The binder covered the exposed edge of a β-sheet and the neighbouring helix on its target, a DUF503 domain-containing protein. This surface combined open strand backbone with hydrophobic side chains and several acidic ones.

Target sequence: MLIGSLLVQVYIPGATSLKEKRQVVKGMTAKIQNRFNVSVAELNNEDLWQRATIGVAMVGDSKDYVERQLQLVLNFMDAEPRWEVIQVFVGWN

Starting minibinder, 79 residues: MGRDYDVEEAKRKILAKLKELGMEVEEDEDGNFNVKVDDKGKELKVVFQPSGRVIFVAGPKLPVEEAMEIASKLLAVLD

This is the structural model for those sequences.
Amino acid sequence: MLIGSLLVQVYIPGATSLKEKRQVVKGMTAKIQNRFNVSVAELNNEDLWQRATIGVAMVGDSKDYVERQLQLVLNFMDAEPRWEVIQVFVGWN
Amino acid sequence: MGRDYDVEEAKRKILAKLKELGMEVEEDEDGNFNVKVDDKGKELKVVFQPSGRVIFVAGPKLPVEEAMEIASKLLAVLD
């Protein structure tokens, strides 16, 4: 059993309030959770409302499979026009 | 000179910063950096994608908060 994790920092230039930022983030985290077999959450939300950190984790028995799935998640996040992916971290346990 | 050394220039700047931070760096066959953050097994991998994106891979003993702090310092040396 292994756990792959993806930690993505995004910039949301169109957000003019914390409420607007949270709407974008909640929308995307819900879509990610519905499309992929992963756990997903916003982390550390005390920063500026135009930035967010999204955590994604998947448990599996194949590193190649989990890595491919996390890459698909990243591609999906890259396709979201309301934010820009600025940093990506990958972890394995 | 402009375009042909963007990745090479980024690698040079990041390597210099890693050495300034006192970390040992070993380049792998793919041109990525394997970084020993300390002598207690904390490791970080720096992956240079052809797109110009830099990805940070934290080893199991390196807490994510520390990895993010290191990554921020490294990215600050790029343009």
């Amino acid at each position: 059993m292994l756990i792959g994790s993806l930690l993505v920092q995004v910039y949301i230039p169109g957000a003019t309030s914390l409420k607007e930022k949270r709407q974008v983030v909640k929308g995307m985290t819900a879509k990610i959770q519905n499309r992929f077999n992963v756990s997903v959450a916003e982390l550390n939300n005390e920063d500026l409302w135009q930035r967010a950190t999204i955590g994604v984790a998947m448990v599996g028995d194949s590193k190649d499979y989990v890595e491919r799935q996390l890459q698909l998640v990243l591609n999906f996040m890259d396709a979201e026009p309301r934010w820009e992916v600025i940093q990506v971290f990958v972890g394995w346990n | 000179m402009g375009r042909d050394y963007d990745v090479e220039e980024a690698k040079r700047k990041i390597l210099a910063k890693l050495k300034e931070l006192g970390m040992e760096v070993e380049e792998d066959e793919d041109g990525n950096f394997n970084v020993k953050v300390d002598d207690k097994g904390k490791e970080l991998k720096v992956v240079f994608q052809p797109s110009g994106r830099v990805i940070f891979v934290a080893g199991p003993k390196l807490p994510v908060e520390e990895a993010m702090e290191i990554a921020s310092k490294l990215l600050a040396v790029l343009d």

All structures and outcomes were computed, not measured, with each effect judged by comparing predicted interfaces. Every mutant was built on and compared with the baseline, meaning the best design up to that point. Edits always refer to the binder.

## Mutant 1: Ala58Ile and Leu75Val

Ala58 lay in the binder's fourth strand and Leu75 in its second helix. Neither had assignable contacts, because the starting design could not be placed reliably. The pair greatly strengthened predicted binding and became the baseline.

Ile58 packed against target Phe89 and made a backbone hydrogen bond with target Val90, while Val75 grazed target Gln87. Isoleucine favors strands and adds hydrophobic surface, so it may have secured the pairing between sheets, although neither edit was tested alone.

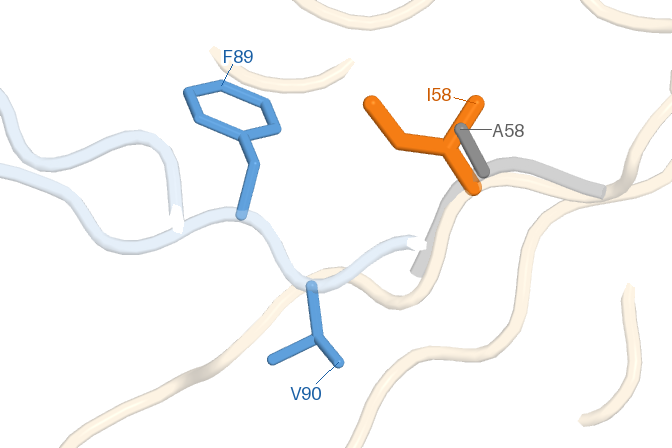
Ala58Ile beside target Phe89 and Val90, with the old side chain gray, the new one orange and target residues blue. Only one of the repeated predictions is pictured each time, with dashes for its possible hydrogen bonds; the discussion ignores those that don't recur across predictions.

## Mutant 2: Phe56Tyr and Met68His

Phe56, in the fourth strand, lay against target Gln87 and Phe89 and paired its backbone with target Val88 and Val90. Met68 reached target Phe89 from the second helix. These edits severely impaired modelled binding.

Tyr56 kept all but the contact with target Gln87, and His68 touched target Leu7 and Phe89. Placing polar groups in this hydrophobic cluster was probably costly.

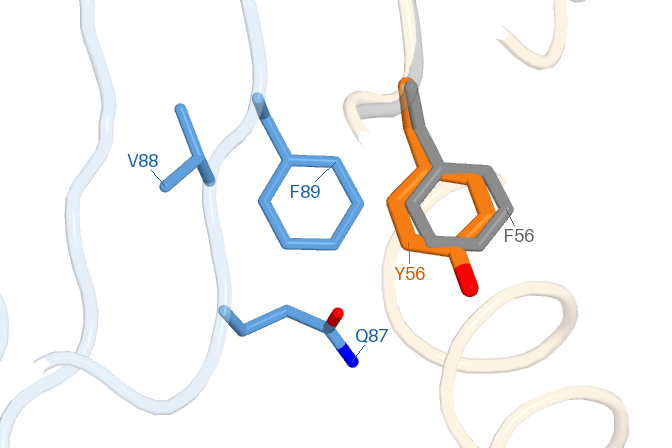
Phe56Tyr with target Gln87, Val88 and Phe89.

## Mutant 3: Gln49Ser and Phe56Val

Gln49, in the third strand, brushed target Gln71, while Phe56 rested on the target's edge strand. Relative to the baseline, the edits made the predicted interaction much weaker.

No reliable binding arrangement emerged. Valine suits strands but may have been too small to replace the ring.

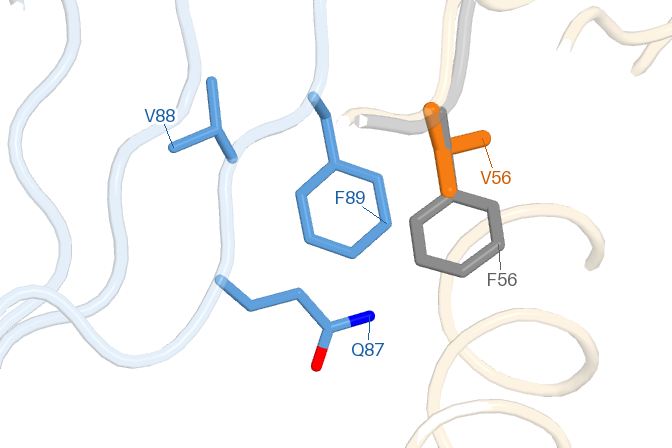
Phe56Val with target Gln87, Val88 and Phe89.

## Mutant 4: Met1Arg and Phe56Leu

Met1, in the binder's N-terminal loop, had no lasting contact, whereas Phe56 touched target Gln87 and Phe89. This mutant was predicted to bind far worse.

Arg1 found no steady partner, and Leu56 kept the backbone pairing but lost target Gln87. New packing by binder Arg53, Ile55 and Ala67 did not compensate, suggesting that leucine filled the ring's space poorly.

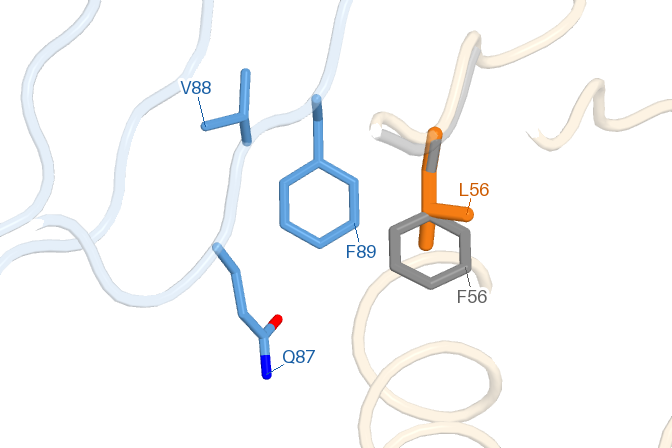
Phe56Leu with target Gln87, Val88 and Phe89.

## Mutant 5: Ile55Leu and Phe56Asn

Ile55 packed against target Val88, and its strand neighbour Phe56 against target Gln87 and Phe89. Together, the edits were a large setback for computed binding.

The binder's placement became uncertain. Both replacements favor strands less, and asparagine also removes hydrophobic bulk, so the pairing strand may have been destabilized.

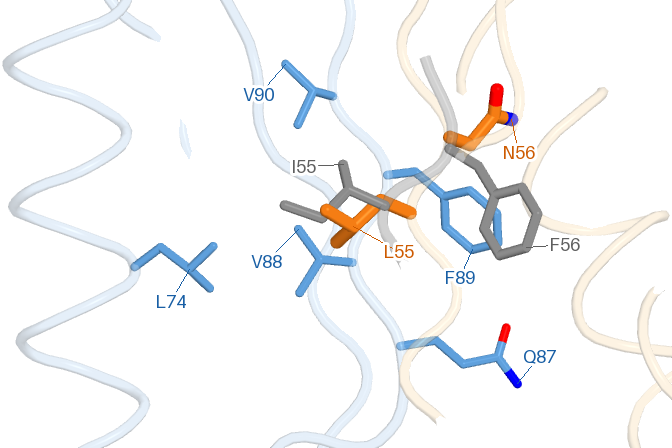
Ile55Leu and Phe56Asn with target Leu74 and Gln87 through Val90.

## Mutant 6: Ile55Trp and Phe56Leu

These edits replaced the same neighbours, which between them covered target Gln87, Val88 and Phe89. Predicted affinity decreased sharply.

There was no dependable complex to inspect. Tryptophan may have crowded one face of the strand while leucine underfilled the other.

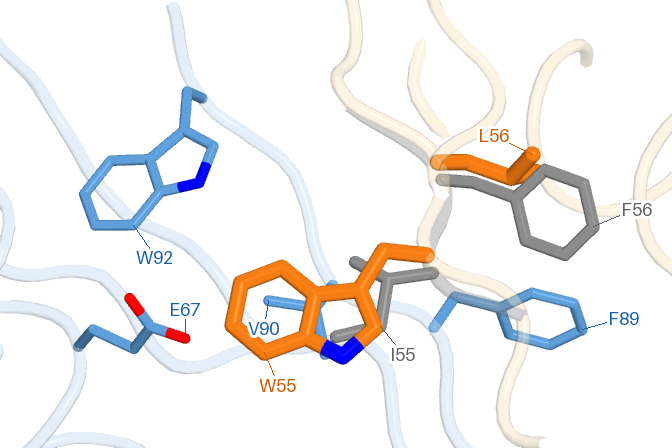
Ile55Trp and Phe56Leu near target Glu67, Phe89, Val90 and Trp92, with the old binder overlaid on the new pose.

## Mutant 7: Gly2Lys and Arg53Trp

Gly2, in the terminal loop, had no steady partner, while Arg53, in the fourth strand, formed a salt bridge with target Asp78. The edits weakened predicted binding.

Lys2 took over the salt bridge, and Trp53 lay against target Asp78, Val85 and Val88. A charge supplied by a flexible loop may have been worth less than one held on a strand.

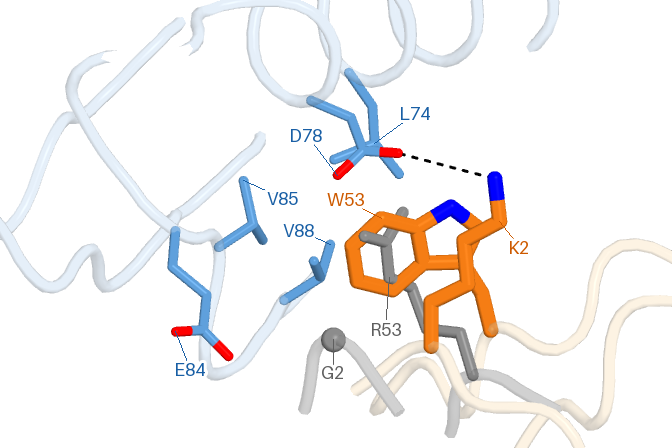
Gly2Lys and Arg53Trp with target Leu74, Asp78, Glu84, Val85 and Val88.

## Mutant 8: Phe56Leu and Met68Ile

Phe56 and Met68 approached target Phe89 from strand and helix respectively. Replacing them this way greatly impaired modelled binding.

Both new residues still reached that ring, as now did binder Ala67, but position 56 lost target Gln87. Hydrophobic character alone was apparently insufficient.

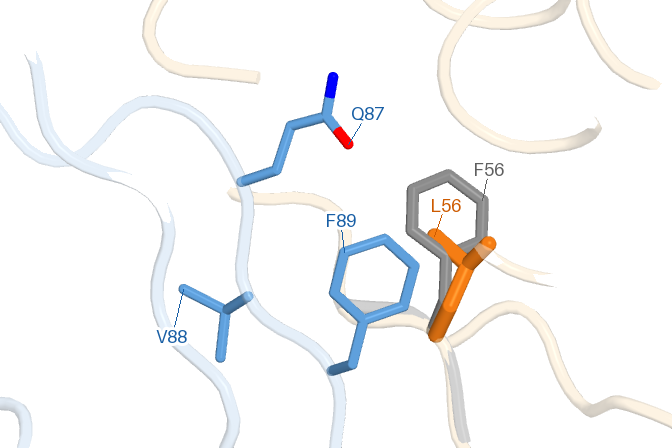
Phe56Leu beside target Gln87, Val88 and Phe89.

## Mutant 9: Met68Lys and Ala71Tyr

Met68 and Ala71, both in the binder's second helix, rested against target Phe89. The edits made the predicted interaction weaker than the baseline's.

Both contacts survived, and Tyr71 added target Gln87, so the contacts did not explain the decline. Charge beside the ring or crowding by tyrosine could have contributed.

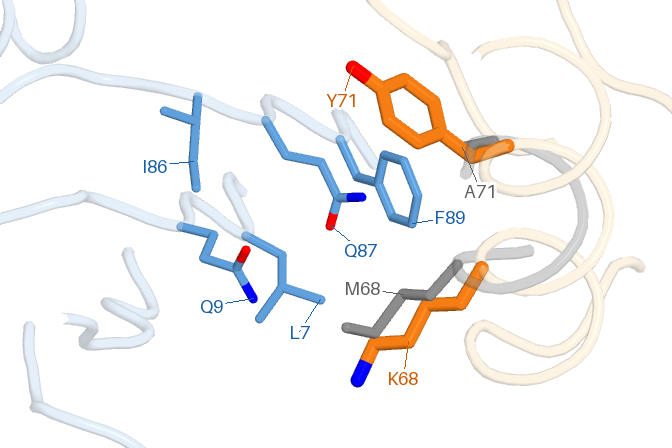
Met68Lys and Ala71Tyr with target Leu7, Gln9, Ile86, Gln87 and Phe89.

## Mutant 10: Arg53Lys and Phe56Leu

Arg53 paired with the charge of target Asp78, and Phe56 sat along the target's edge strand. This mutant was expected to bind much worse.

It could not be positioned with confidence. Since lysine preserved the charge, the missing ring was the likelier cause, though arginine's longer reach may also have mattered.

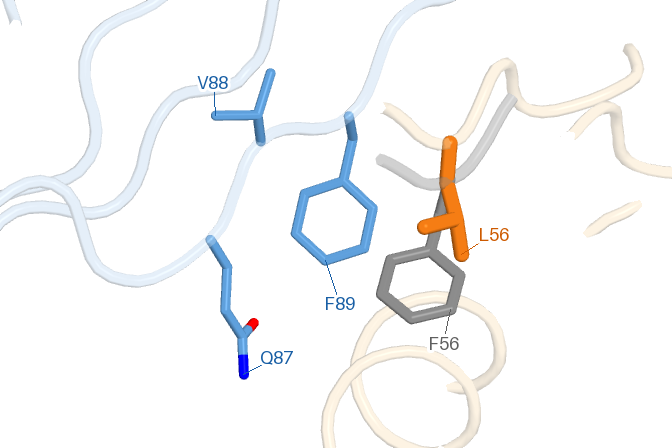
Phe56Leu near target Gln87, Val88 and Phe89.

## Mutant 11: Val54His and Val64Met

The backbone of Val54, in the fourth strand, hydrogen-bonded to target Gln87, and Val64, in the second helix, skimmed target Leu7. The pair was a major setback for predicted binding.

His54 lost that bond and only brushed target Val88, while Met64 packed against target Leu7 and Phe89. Disturbance of the strand may have outweighed the added packing.

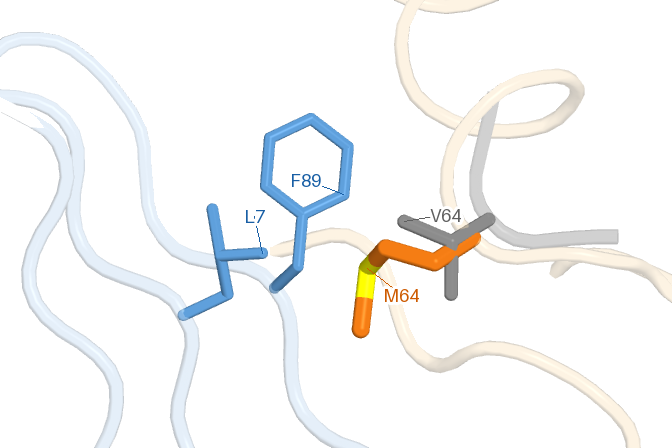
Val64Met with target Leu7 and Phe89.

## Mutant 12: Met1Ser and Asp4Phe

Neither Met1 nor Asp4, both in the terminal loop, touched the target consistently. Predicted affinity increased, and this mutant became the baseline, retaining Ile58 and Val75.

Ser1 made backbone hydrogen bonds with target Asp78, Glu80, Trp83 and Val85, while Phe4 just grazed target Asp78. The binder's unedited Arg3 gained packing and a salt bridge with target Glu84, plus a backbone bond with target Val85. A smaller first residue, the loss of a negative charge, or both may have let the loop settle onto this acidic patch.

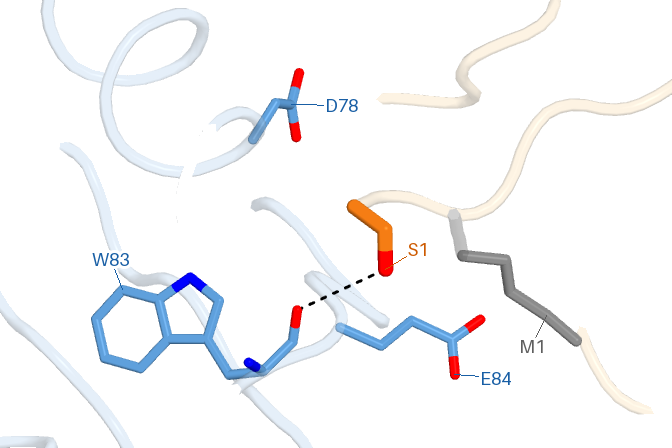
Met1Ser near target Asp78, Trp83 and Glu84, with the old binder overlaid on the new pose.

## Mutant 13: Val54Met and Val75Leu

In the new baseline, Val54 lightly touched target Val88, as Val75 did target Gln87. The edits, one of which restored the starting leucine, weakened computed binding.

Met54 stayed marginal and Leu75 packed more fully against target Gln87. Binder Arg3 and Arg53 gained contacts, but Ser1 lost its backbone pairing with target Asp78, Glu80 and Trp83. The larger side chains may have shifted the binder enough to loosen its terminus.

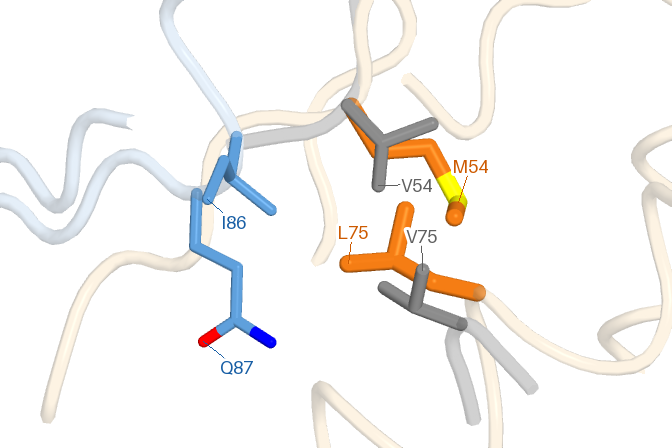
Val54Met and Val75Leu with target Ile86 and Gln87.

## Mutant 14: Ser1Lys and Met68Thr

Ser1 bonded to the target backbone between Asp78 and Val85, and Met68 touched target Phe89. These edits left predicted binding about where it was and were not carried forward.

Lys1 kept backbone bonds only with target Asp78 and Val85, and Thr68 still met target Phe89. Both positions seemed to allow some variation, with lysine's charge perhaps offsetting the lost bonds.

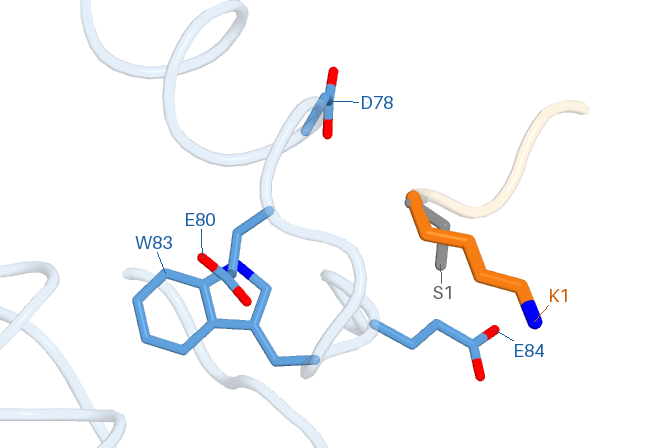
Ser1Lys with target Asp78, Glu80, Trp83 and Glu84.

## Mutant 15: Ile55Trp and Phe56Asn

Ile55 now packed against target Val88 and Val90, while Phe56 paired with their backbone and touched target Phe89. Relative to the baseline, the modelled interaction was far weaker.

No trustworthy placement remained. The revised terminal loop apparently could not make up for a disrupted central strand.

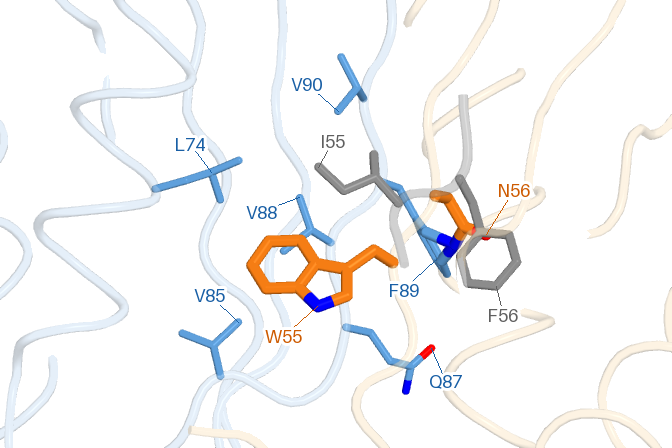
Ile55Trp and Phe56Asn with target Leu74, Val85 and Gln87 through Val90.

## Mutant 16: Val54Arg and Phe56Tyr

Val54 made glancing contact with target Val88, and Phe56 lay against target Phe89. This mutant was predicted to bind much worse.

Its position was too uncertain to assign contacts. Both edits put polar groups on the same face of the strand, which probably needed to stay hydrophobic.

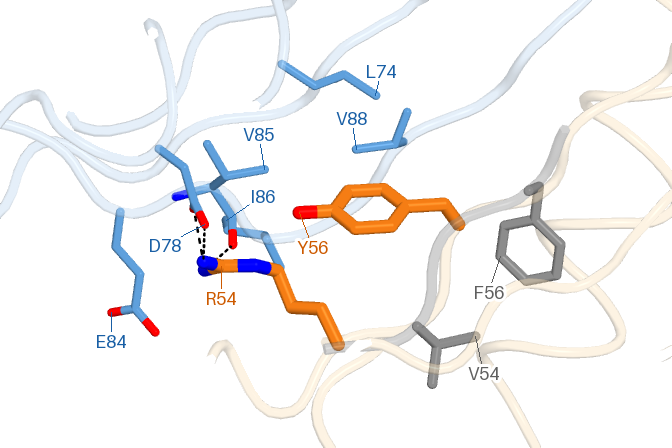
Val54Arg and Phe56Tyr near target Leu74, Asp78, Glu84 through Ile86, and Val88, with the old binder overlaid on the new pose.

## Mutant 17: Arg3Lys and Val54Ile

Arg3 formed a salt bridge with target Glu84, bonded to the backbone of target Val85 and touched target Ile86. Val54 skimmed target Val88. The pair was roughly neutral for computed binding and was not kept.

Lys3 lost target Glu84 but held its other partners, and Ile54 behaved like valine. The salt bridge therefore appeared dispensable in this combination.

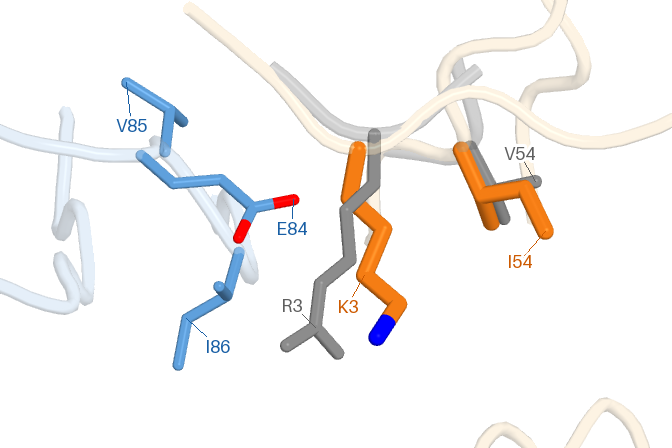
Arg3Lys and Val54Ile with target Glu84, Val85 and Ile86.

## Mutant 18: Ser1Asp and Val64Ile

Ser1 tied the binder's terminus to the target backbone, and Val64 packed against target Leu7. Predicted affinity decreased.

Ile64 kept its contact, but Asp1 lost the backbone bonds and merely brushed target Ile86. Binder Arg3 also let go of target Glu84 and Val85. Repulsion between aspartate and the acidic patch likely displaced the loop.

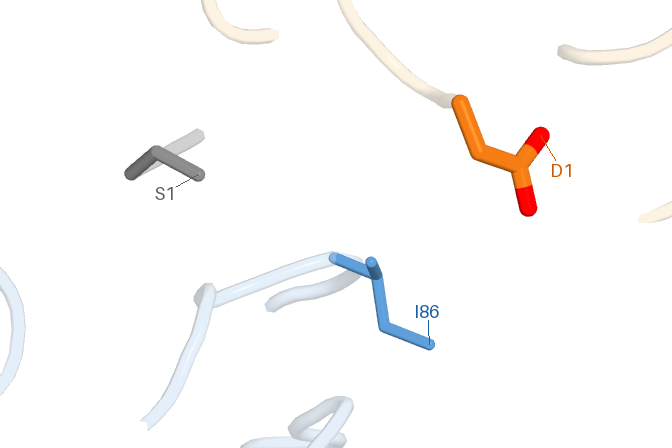
Ser1Asp near target Ile86, with the old binder overlaid on the new pose.

## The best design and what the predictions favored

Mutant 12 was best overall, carrying Met1Ser, Asp4Phe, Ala58Ile and Leu75Val. Its interface was modelled with confidence, and its predicted binding was far better than that of the start.

Final sequence: SGRFYDVEEAKRKILAKLKELGMEVEEDEDGNFNVKVDDKGKELKVVFQPSGRVIFVIGPKLPVEEAMEIASKLVAVLD

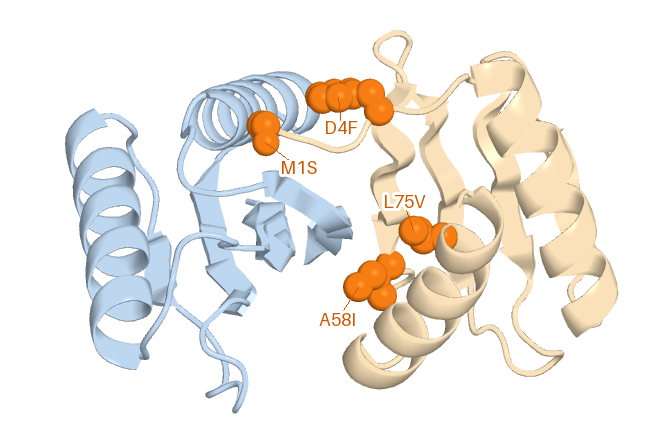
The final complex, with the target pale blue, the binder pale orange and side chains that differ from the start as orange spheres.

The predictions favored a binder strand paired with target Val88 and Val90, carrying hydrophobic Ile55, Phe56 and Ile58. Phenylalanine at 56 looked the most important to keep: every mutant with tyrosine, leucine, valine or asparagine there fared far worse, although each carried a second edit. Small β-branched hydrophobic residues suited position 54, whereas histidine, methionine and arginine appeared only in poorer mutants.

In the binder's helix, the favored arrangement put Val64 against target Leu7, Met68 and a small Ala71 against target Phe89, and valine at 75. Threonine seemed tolerable at 68. Facing the target's helix, binder Gln49 hydrogen-bonded to target Gln71, and Arg53 supplied both packing against target Leu74 and a positive charge for target Asp78.

At the binder's N-terminus, the predictions favored a loop bonded to the target backbone, with serine or lysine at position 1 and arginine or lysine at 3. They argued against negative charge at that terminus, against polar substitutions in the hydrophobic middle of the pairing strand, and against adding bulk simply to gain contacts.